# Reshaping a minibinder for a Pedobacter response regulator

The starting design is a helical minibinder of 75 residues that lays its second and third helices against a response regulator from Pedobacter. The target sequence may be a single domain of that protein.

Target: MEKKILVIDDNADILELVTMILELDGFEVVSSKNGLETESLVAEHKPDAILLDVLLGNVDGRYLCHLVKSNSETSHIPVIMISASHAARSIQEGYCQPDDFVSKPFDIDDLVFRIRKLL

Starting binder: MKELIKKVKKLYKKYKDENKGEFEYSKKGQIVKLQYQFLIRVEKRGLYNDKKIKKLLKRVEKLLEKIVEEIEKLQ

The two are predicted to dock like this:
Amino acid sequence: MEKKILVIDDNADILELVTMILELDGFEVVSSKNGLETESLVAEHKPDAILLDVLLGNVDGRYLCHLVKSNSETSHIPVIMISASHAARSIQEGYCQPDDFVSKPFDIDDLVFRIRKLL
Amino acid sequence: MKELIKKVKKLYKKYKDENKGEFEYSKKGQIVKLQYQFLIRVEKRGLYNDKKIKKLLKRVEKLLEKIVEEIEKLQ
Repeated sequence: MEKKILVIDDNADILELVTMILELDGFEVVSSKNGLETESLVAEHKPDAILLDVLLGNVDGRYLCHLVKSNSETSHIPVIMISASHAARSIQEGYCQPDDFVSKPFDIDDLVFRIRKLL
Repeated sequence: MKELIKKVKKLYKKYKDENKGEFEYSKKGQIVKLQYQFLIRVEKRGLYNDKKIKKLLKRVEKLLEKIVEEIEKLQ
């Protein structure tokens, strides 16, 4: 059974490449450049894991992570946060309770390994 | 296919060295690294003749050329 990964990143080139690689590695992928679609896509597609960029233009991915983890219907879904920002690693503010956190630039082999560990 | 992989690998090393740190942590650097890791998967699995993969390889090549062109304009 193919695991379904939701990928949210506002960079079209990164989003496409990550999608292609994950599909080659045997995942079903749902993707969006629009962070504001995150909750509706989670409800609609019920992914097995979420890859979520911190910097999503007009919305903070850490807030979206918080929304997913605060909803009892979705809190069980693993969330991996991805960020170039050193400040985004600070979880001390309580906004974000991700299951893992990955710095950009990331190695896709490492990211796939992390996904599989949480599934 | 081997030639494209060699080209991408050389390009990543070149721009990493010439821009020390900046390219490595840049959006362009991430894209080139992902392109390389995509190409390695295609090579290892012998997917050269897959019609969908061939289309994706053309897009990877075009994106690489665009990145090179943009970097050269800054120099």

Every structure and binding outcome here is computed, not measured.

On the binder's second helix, L34 and F38 cover a hydrophobic patch formed by target I14, L17, V18, M20, I21, L24, F106 and I108. Binder Y25, Q30, K33 and Q37 follow the target loop around P105, F106 and D107. Binder R41, R45 and R59 form salt bridges with nearby acidic side chains.

Each candidate makes one or more changes to the parent sequence, meaning the best binder design so far.

## 1. Y25Q, Q30I and I53M

Problem: Would Y25Q, Q30I and I53M disrupt binding to the target?

Solution: Yes, predicted binding falls sharply. Binder Q30 hydrogen-bonds to the backbone of target F106, which an isoleucine side chain cannot do. Binder Q25 only grazes target P105, where tyrosine rests, and M53 loses a faint contact with target L24. A looser hold on the target loop is a likely cause, though no change is isolated.

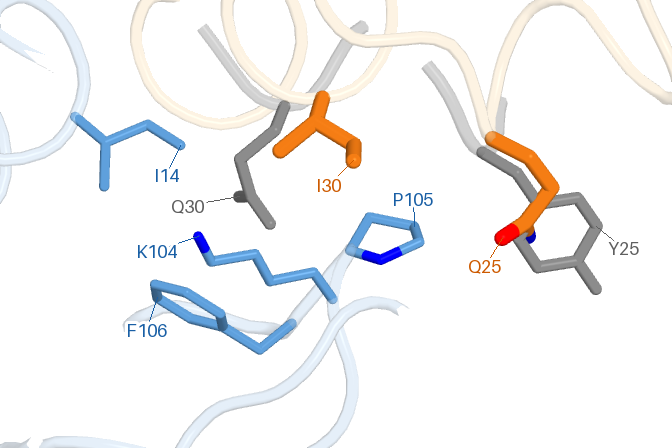
Q30I and Y25Q beside target I14, K104, P105 and F106, with old side chains gray, new ones orange and target residues blue. The close-ups each come from a single predicted structure, whose polar contacts are dashed; only those that persist from model to model count as bonds in the text.

## 2. L34A

Problem: Can the L34A candidate out-bind the parent sequence?

Solution: No, it is predicted to fall short. Leucine reaches target I14, L17, V18, I21, F106 and I108, while alanine keeps only L17. Binder Q30 also loses its backbone hydrogen bond. A lone methyl group probably leaves the hydrophobic center underfilled.

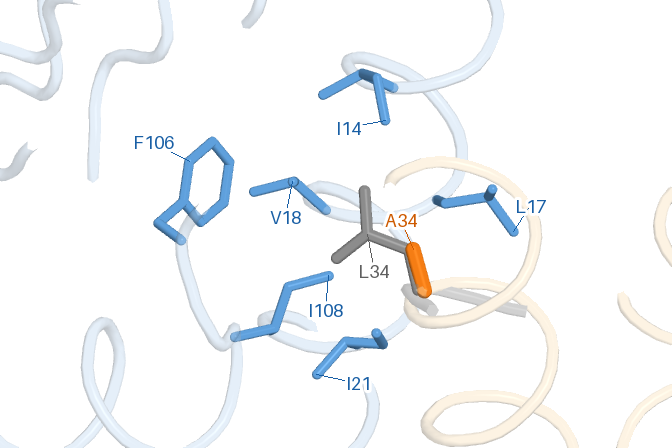
L34A among target I14, L17, V18, I21, F106 and I108.

## 3. Q35N, Q37F and L56F

Problem: The claim is that Q35N, Q37F and L56F make a better binder. Agree or disagree?

Solution: Disagree; predicted binding is far worse. The candidate has no reliable placement on the target, so its contacts are unknown. In the parent sequence, Q37 hydrogen-bonds to target D107 and the backbone of target I108. Phenylalanine cannot supply those bonds, although the changes facing target L17 and M20 may also matter.

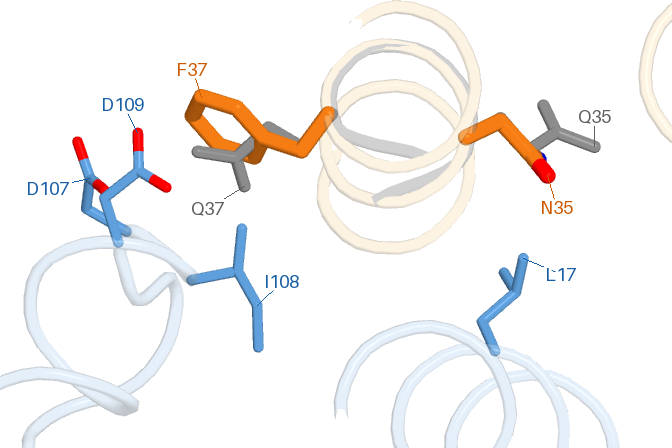
Q37F and Q35N with target L17, D107, I108 and D109.

## 4. L34N, F38E and L63A

Problem: Would L34N, F38E and L63A make the design bind any differently?

Solution: Yes, it is expected to bind much more weakly, and no convincing bound arrangement emerges. Asparagine and glutamate replace side chains that cover the hydrophobic patch, while alanine shortens one that touches target D13. Burying polar groups without partners is costly, which plausibly contributes.

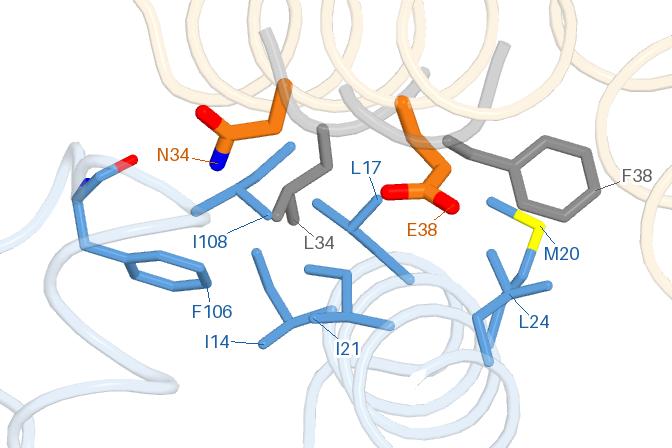
L34N and F38E with target I14, L17, M20, I21, L24, F106 and I108.

## 5. I31G

Problem: Would I31G disrupt binding?

Solution: Yes, modelled binding weakens. Isoleucine leans against target D13, whereas glycine only skims target I14 and L17. The lost packing may be responsible, as may glycine's tendency to destabilize helices.

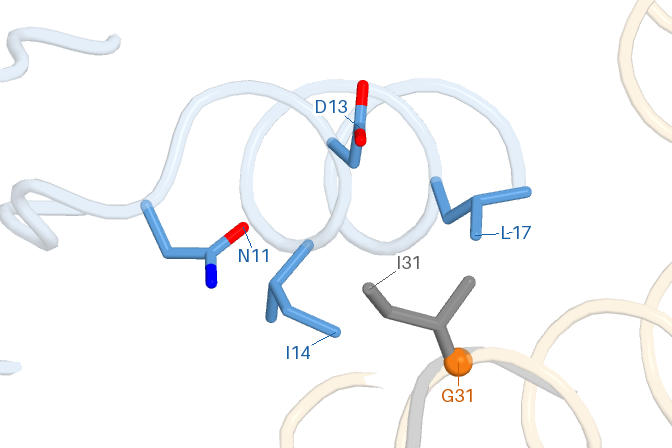
I31G near target N11, D13, I14 and L17.

## 6. Q35H

Problem: Can the Q35H candidate bind more tightly than the parent sequence?

Solution: No, its predicted binding is weaker. Both side chains touch target L17, and binder K33 even gains a salt bridge to target D107. The contacts do not explain this loss.

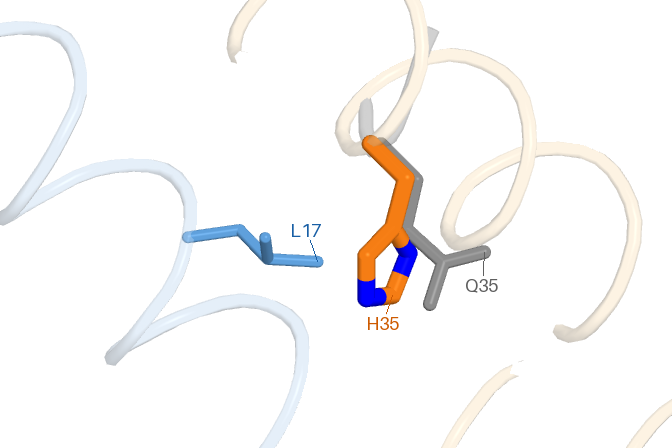
Q35H beside target L17.

## 7. E24Y

Problem: The E24Y candidate is said to be the better binder. Agree or disagree?

Solution: Agree, it is predicted to bind better. Glutamate in this binder loop hardly reaches target P105, but tyrosine settles against it, and binder R41 gains contact with target L24. Aromatic rings pair well with proline, which probably explains the gain. E24Y joins the parent sequence.

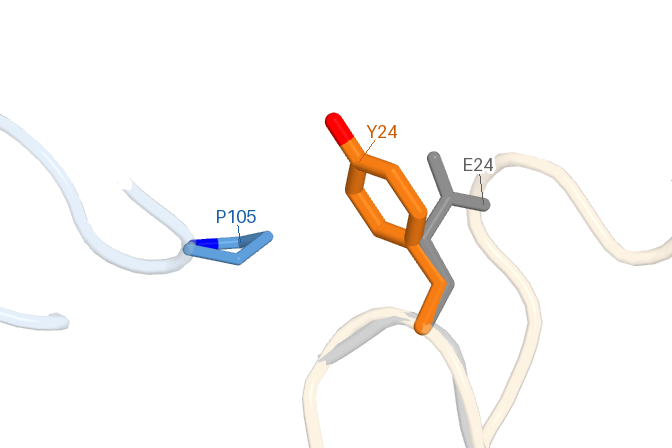
E24Y beside target P105.

## 8. Q30E

Problem: Would Q30E alter how strongly the design binds?

Solution: Yes, computed binding is weaker. Glutamate gains a salt bridge to target K104, but loses the hydrogen bond to the backbone of target F106 and sits near the negatively charged target D9. The new ion pair apparently cannot offset that repulsion and the loss of glutamine's hydrogen-bond donor.

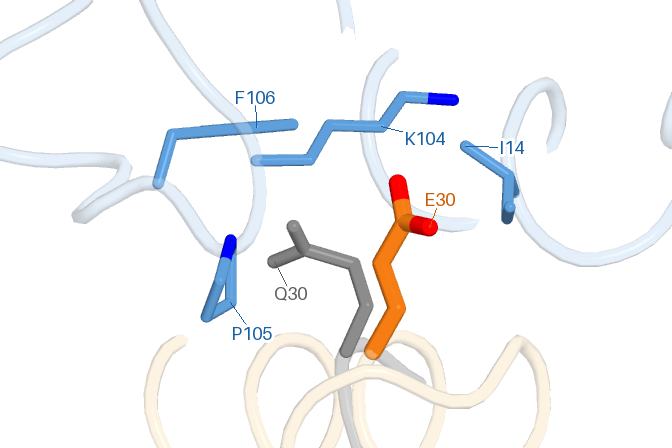
Q30E with target I14, K104, P105 and F106.

## 9. Q35M

Problem: Would Q35M disrupt binding to the target?

Solution: No, predicted binding looks undisturbed. Methionine, flexible like glutamine, keeps the contact with target L17. Binder L63 also reaches that leucine, and binder K66 pairs with target D13, without clear benefit. The parent sequence keeps Q35.

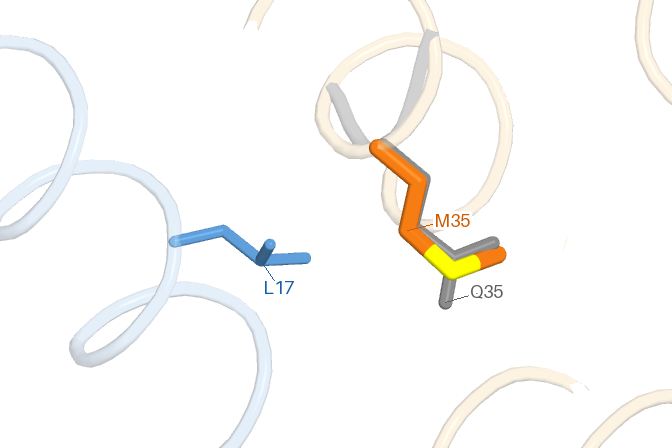
Q35M beside target L17.

## 10. Y25Q, Q30R and Q35M

Problem: Can a candidate with Y25Q, Q30R and Q35M out-bind the parent sequence?

Solution: No, it is predicted to fall far short. Arginine loses the hydrogen bond to target F106 and brings positive charge close to target K104. Binder Q25 and M35 still touch target P105 and L17, respectively. Since Q35M alone is neutral, suspicion falls on Q30R, Y25Q or both.

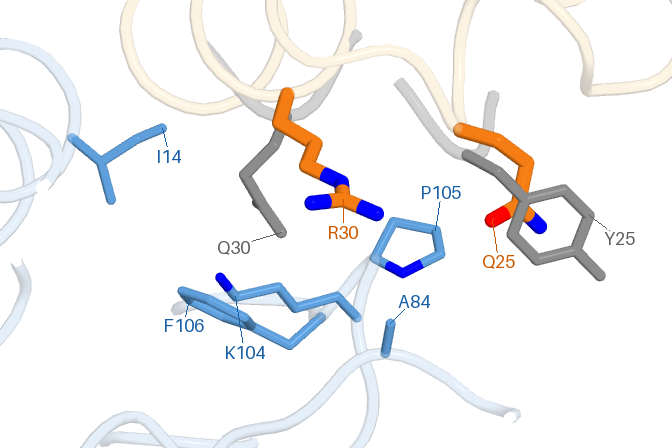
Q30R and Y25Q with target I14, A84, K104, P105 and F106.

## 11. Y15M, L34M and R41W

Problem: The claim is that Y15M, L34M and R41W improve binding. Agree or disagree?

Solution: Disagree; modelled binding is far worse, and the binder cannot be placed with confidence. In the parent sequence, Y15 only brushes target P105, L34 fills the central patch, and R41 forms salt bridges with target D25 and D109. Removing that charge while reshaping the center could be damaging, but the effects cannot be separated.

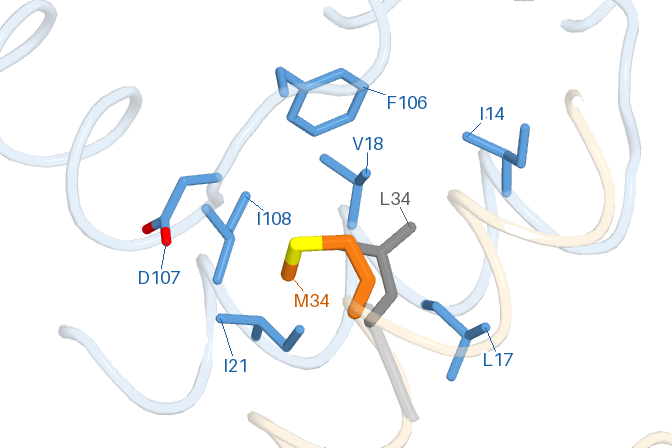
L34M, laid onto the earlier design's pose, with target I14, L17, V18, I21, F106, D107 and I108.

## 12. Q35M, R41K and L56N

Problem: Would Q35M, R41K and L56N leave the design binding any differently?

Solution: Yes, it is predicted to bind more strongly. Lysine preserves the salt bridges to target D25 and D109, methionine stays against target L17, and asparagine still touches target M20. Binder R59 and V60 now also meet target M20, and binder L63 meets target L17.

A closer fit of the third helix may be the benefit, though no single change can take credit, and Q35M alone only ties. All three changes enter the parent sequence.

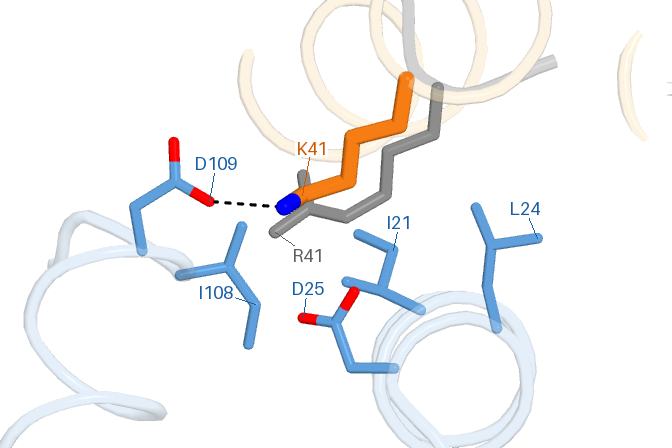
R41K with target I21, L24, D25, I108 and D109.

## 13. E22L, Q30E and R45K

Problem: Would E22L, Q30E and R45K disrupt binding?

Solution: Yes, predicted binding drops. Binder E30 again gives up the backbone hydrogen bond and approaches target D9. Binder K45 touches target L24 but lacks arginine's bond to that backbone and its salt bridge to target D25. Binder position 22 has no lasting contact either way. Q30E hurts on its own, so the cost of R45K is uncertain.

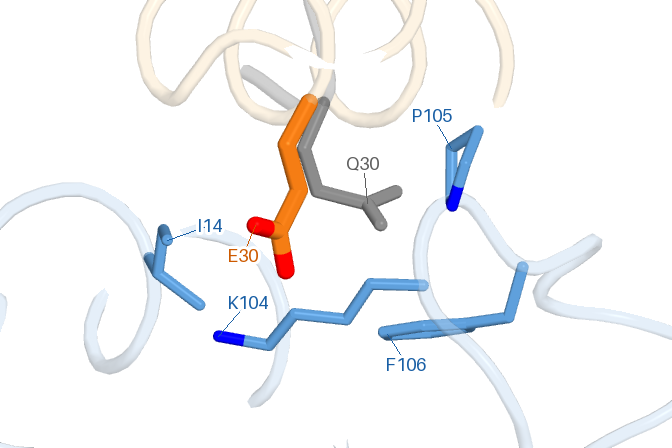
Q30E near target I14, K104, P105 and F106.

## 14. L64Y

Problem: Can the L64Y candidate out-bind the parent sequence?

Solution: No, the two roughly tie in the prediction. Neither leucine nor tyrosine engages the target consistently from this third-helix position, which probably explains the indifference. The change is not kept.

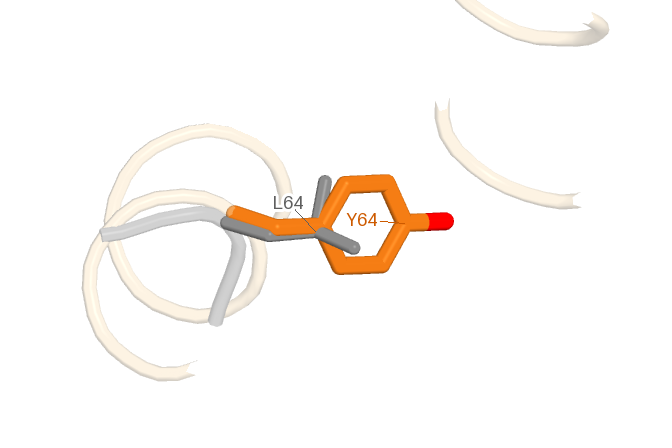
L64Y, with no target residue close enough to be drawn.

## 15. Q30E, K33S and R59K

Problem: The candidate with Q30E, K33S and R59K is said to bind better. Agree or disagree?

Solution: Disagree; it is computed to bind worse. Binder E30 again lies near target D9, S33 loses lysine's contact with target D107, and binder L34 covers less of the patch. Binder K59 keeps arginine's contacts with target E16 and M20. The trouble therefore seems to lie along the second helix.

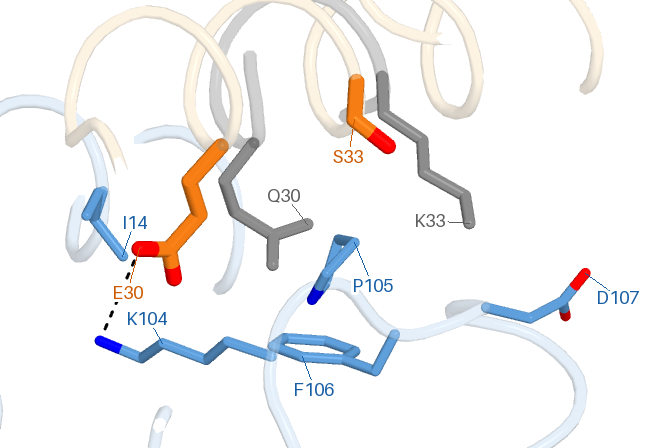
Q30E and K33S with target I14, K104, P105, F106 and D107.

## 16. L47V, I53L and N56W

Problem: Would L47V, I53L and N56W make any difference to binding?

Solution: Yes, it is expected to weaken. Tryptophan touches target E23 as well as M20, but binder V60 loses contact with that methionine. Binder positions 47 and 53 both withdraw from target L24, which I53 only grazes. Crowding by the large ring or poorer coverage of target L24 could be responsible.

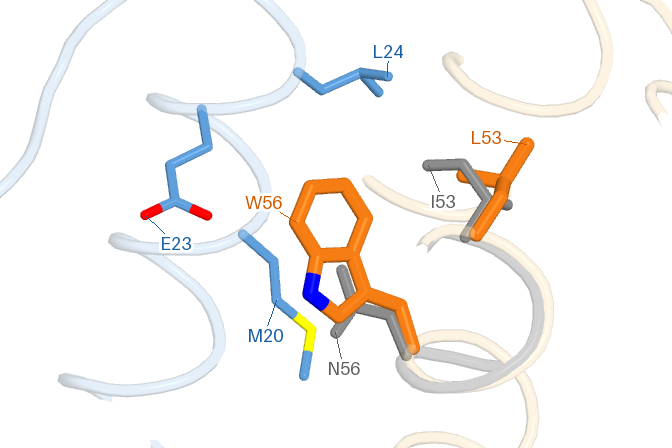
N56W and I53L with target M20, E23 and L24.

## 17. Q30E, L57V and R59K

Problem: Would Q30E, L57V and R59K disrupt binding to the target?

Solution: Yes, modelled binding suffers. Binder E30 makes the same trade as before, and binder K33 and Q37 lose interactions with target D107. Binder K59 retains the salt bridge to target E16, while position 57 stays off the interface. Given its result alone, Q30E is the likeliest cause.

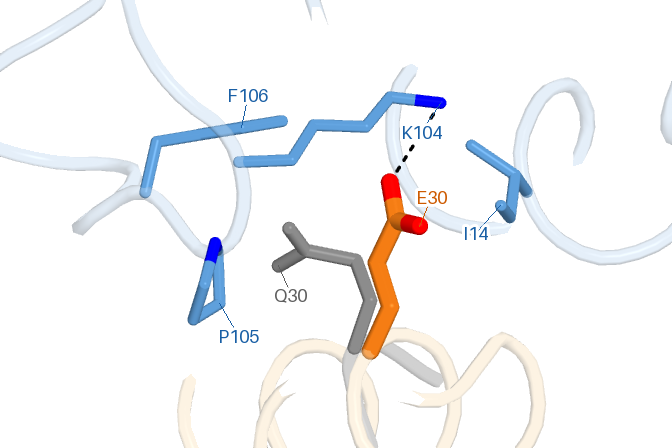
Q30E beside target I14, K104, P105 and F106.

## 18. E69K

Problem: Can the E69K candidate bind better than the parent sequence?

Solution: No, predicted binding is about equal. Neither side chain makes a persistent target contact, so the charge reversal is probably too remote to matter. The change is not kept.

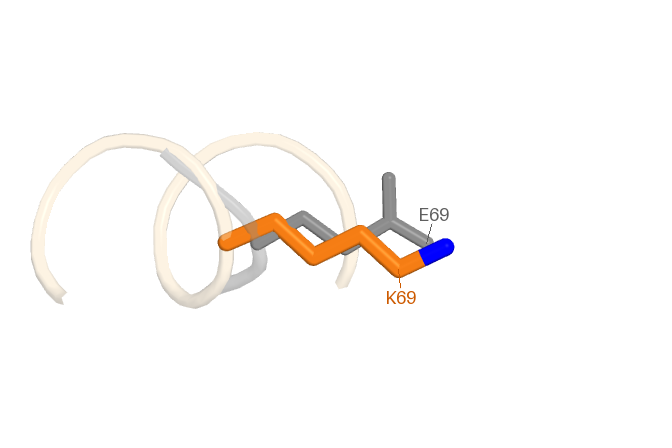
E69K, with no target residue near enough to be shown.

## The resulting design

The best design is candidate 12, which carries E24Y, Q35M, R41K and L56N. It is predicted to bind far better than the starting design, with a confidently modelled interface.

Final binder: MKELIKKVKKLYKKYKDENKGEFYYSKKGQIVKLMYQFLIKVEKRGLYNDKKIKKNLKRVEKLLEKIVEEIEKLQ

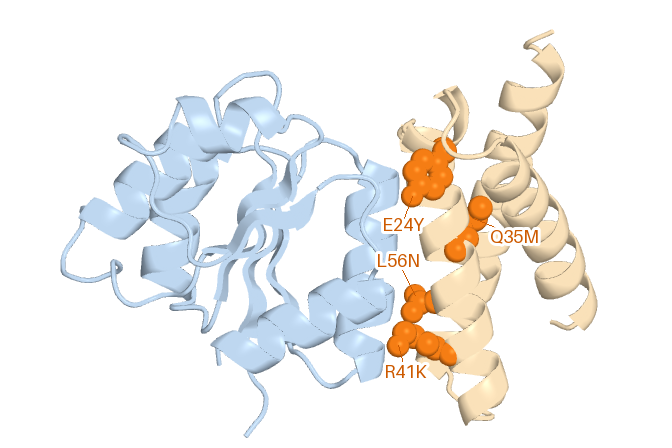
The whole final complex, with the target pale blue, the binder pale orange and side chains that differ from the start as orange spheres.

## What this target wants from a binder

The predictions favor a well-filled hydrophobic center. Binder L34 and I31 each outperform a smaller replacement. Binder F38 covers target M20, I21 and L24, although its contribution is never isolated. At binder position 35, glutamine or methionine suits target L17 better than histidine does.

Along the target loop, they favor tyrosines at binder positions 24 and 25 against target P105, and glutamines at 30 and 37 that hydrogen-bond to the target backbone. The evidence is most direct for binder Y24 and Q30.

Around the rim, the favored design offers positive charge: binder K41 and R45 pair with target D25, K41 also with target D109, and R59 with target E16. Binder N56, V60 and L63 seat the third helix against target M20 and L17.

The predictions argue against shrinking binder positions 31 or 34 and against replacing Q30, even to gain a salt bridge. More tentatively, since these changes come in groups, they argue against polar side chains in the hydrophobic center and bulky aromatics at binder positions 37, 41 and 56.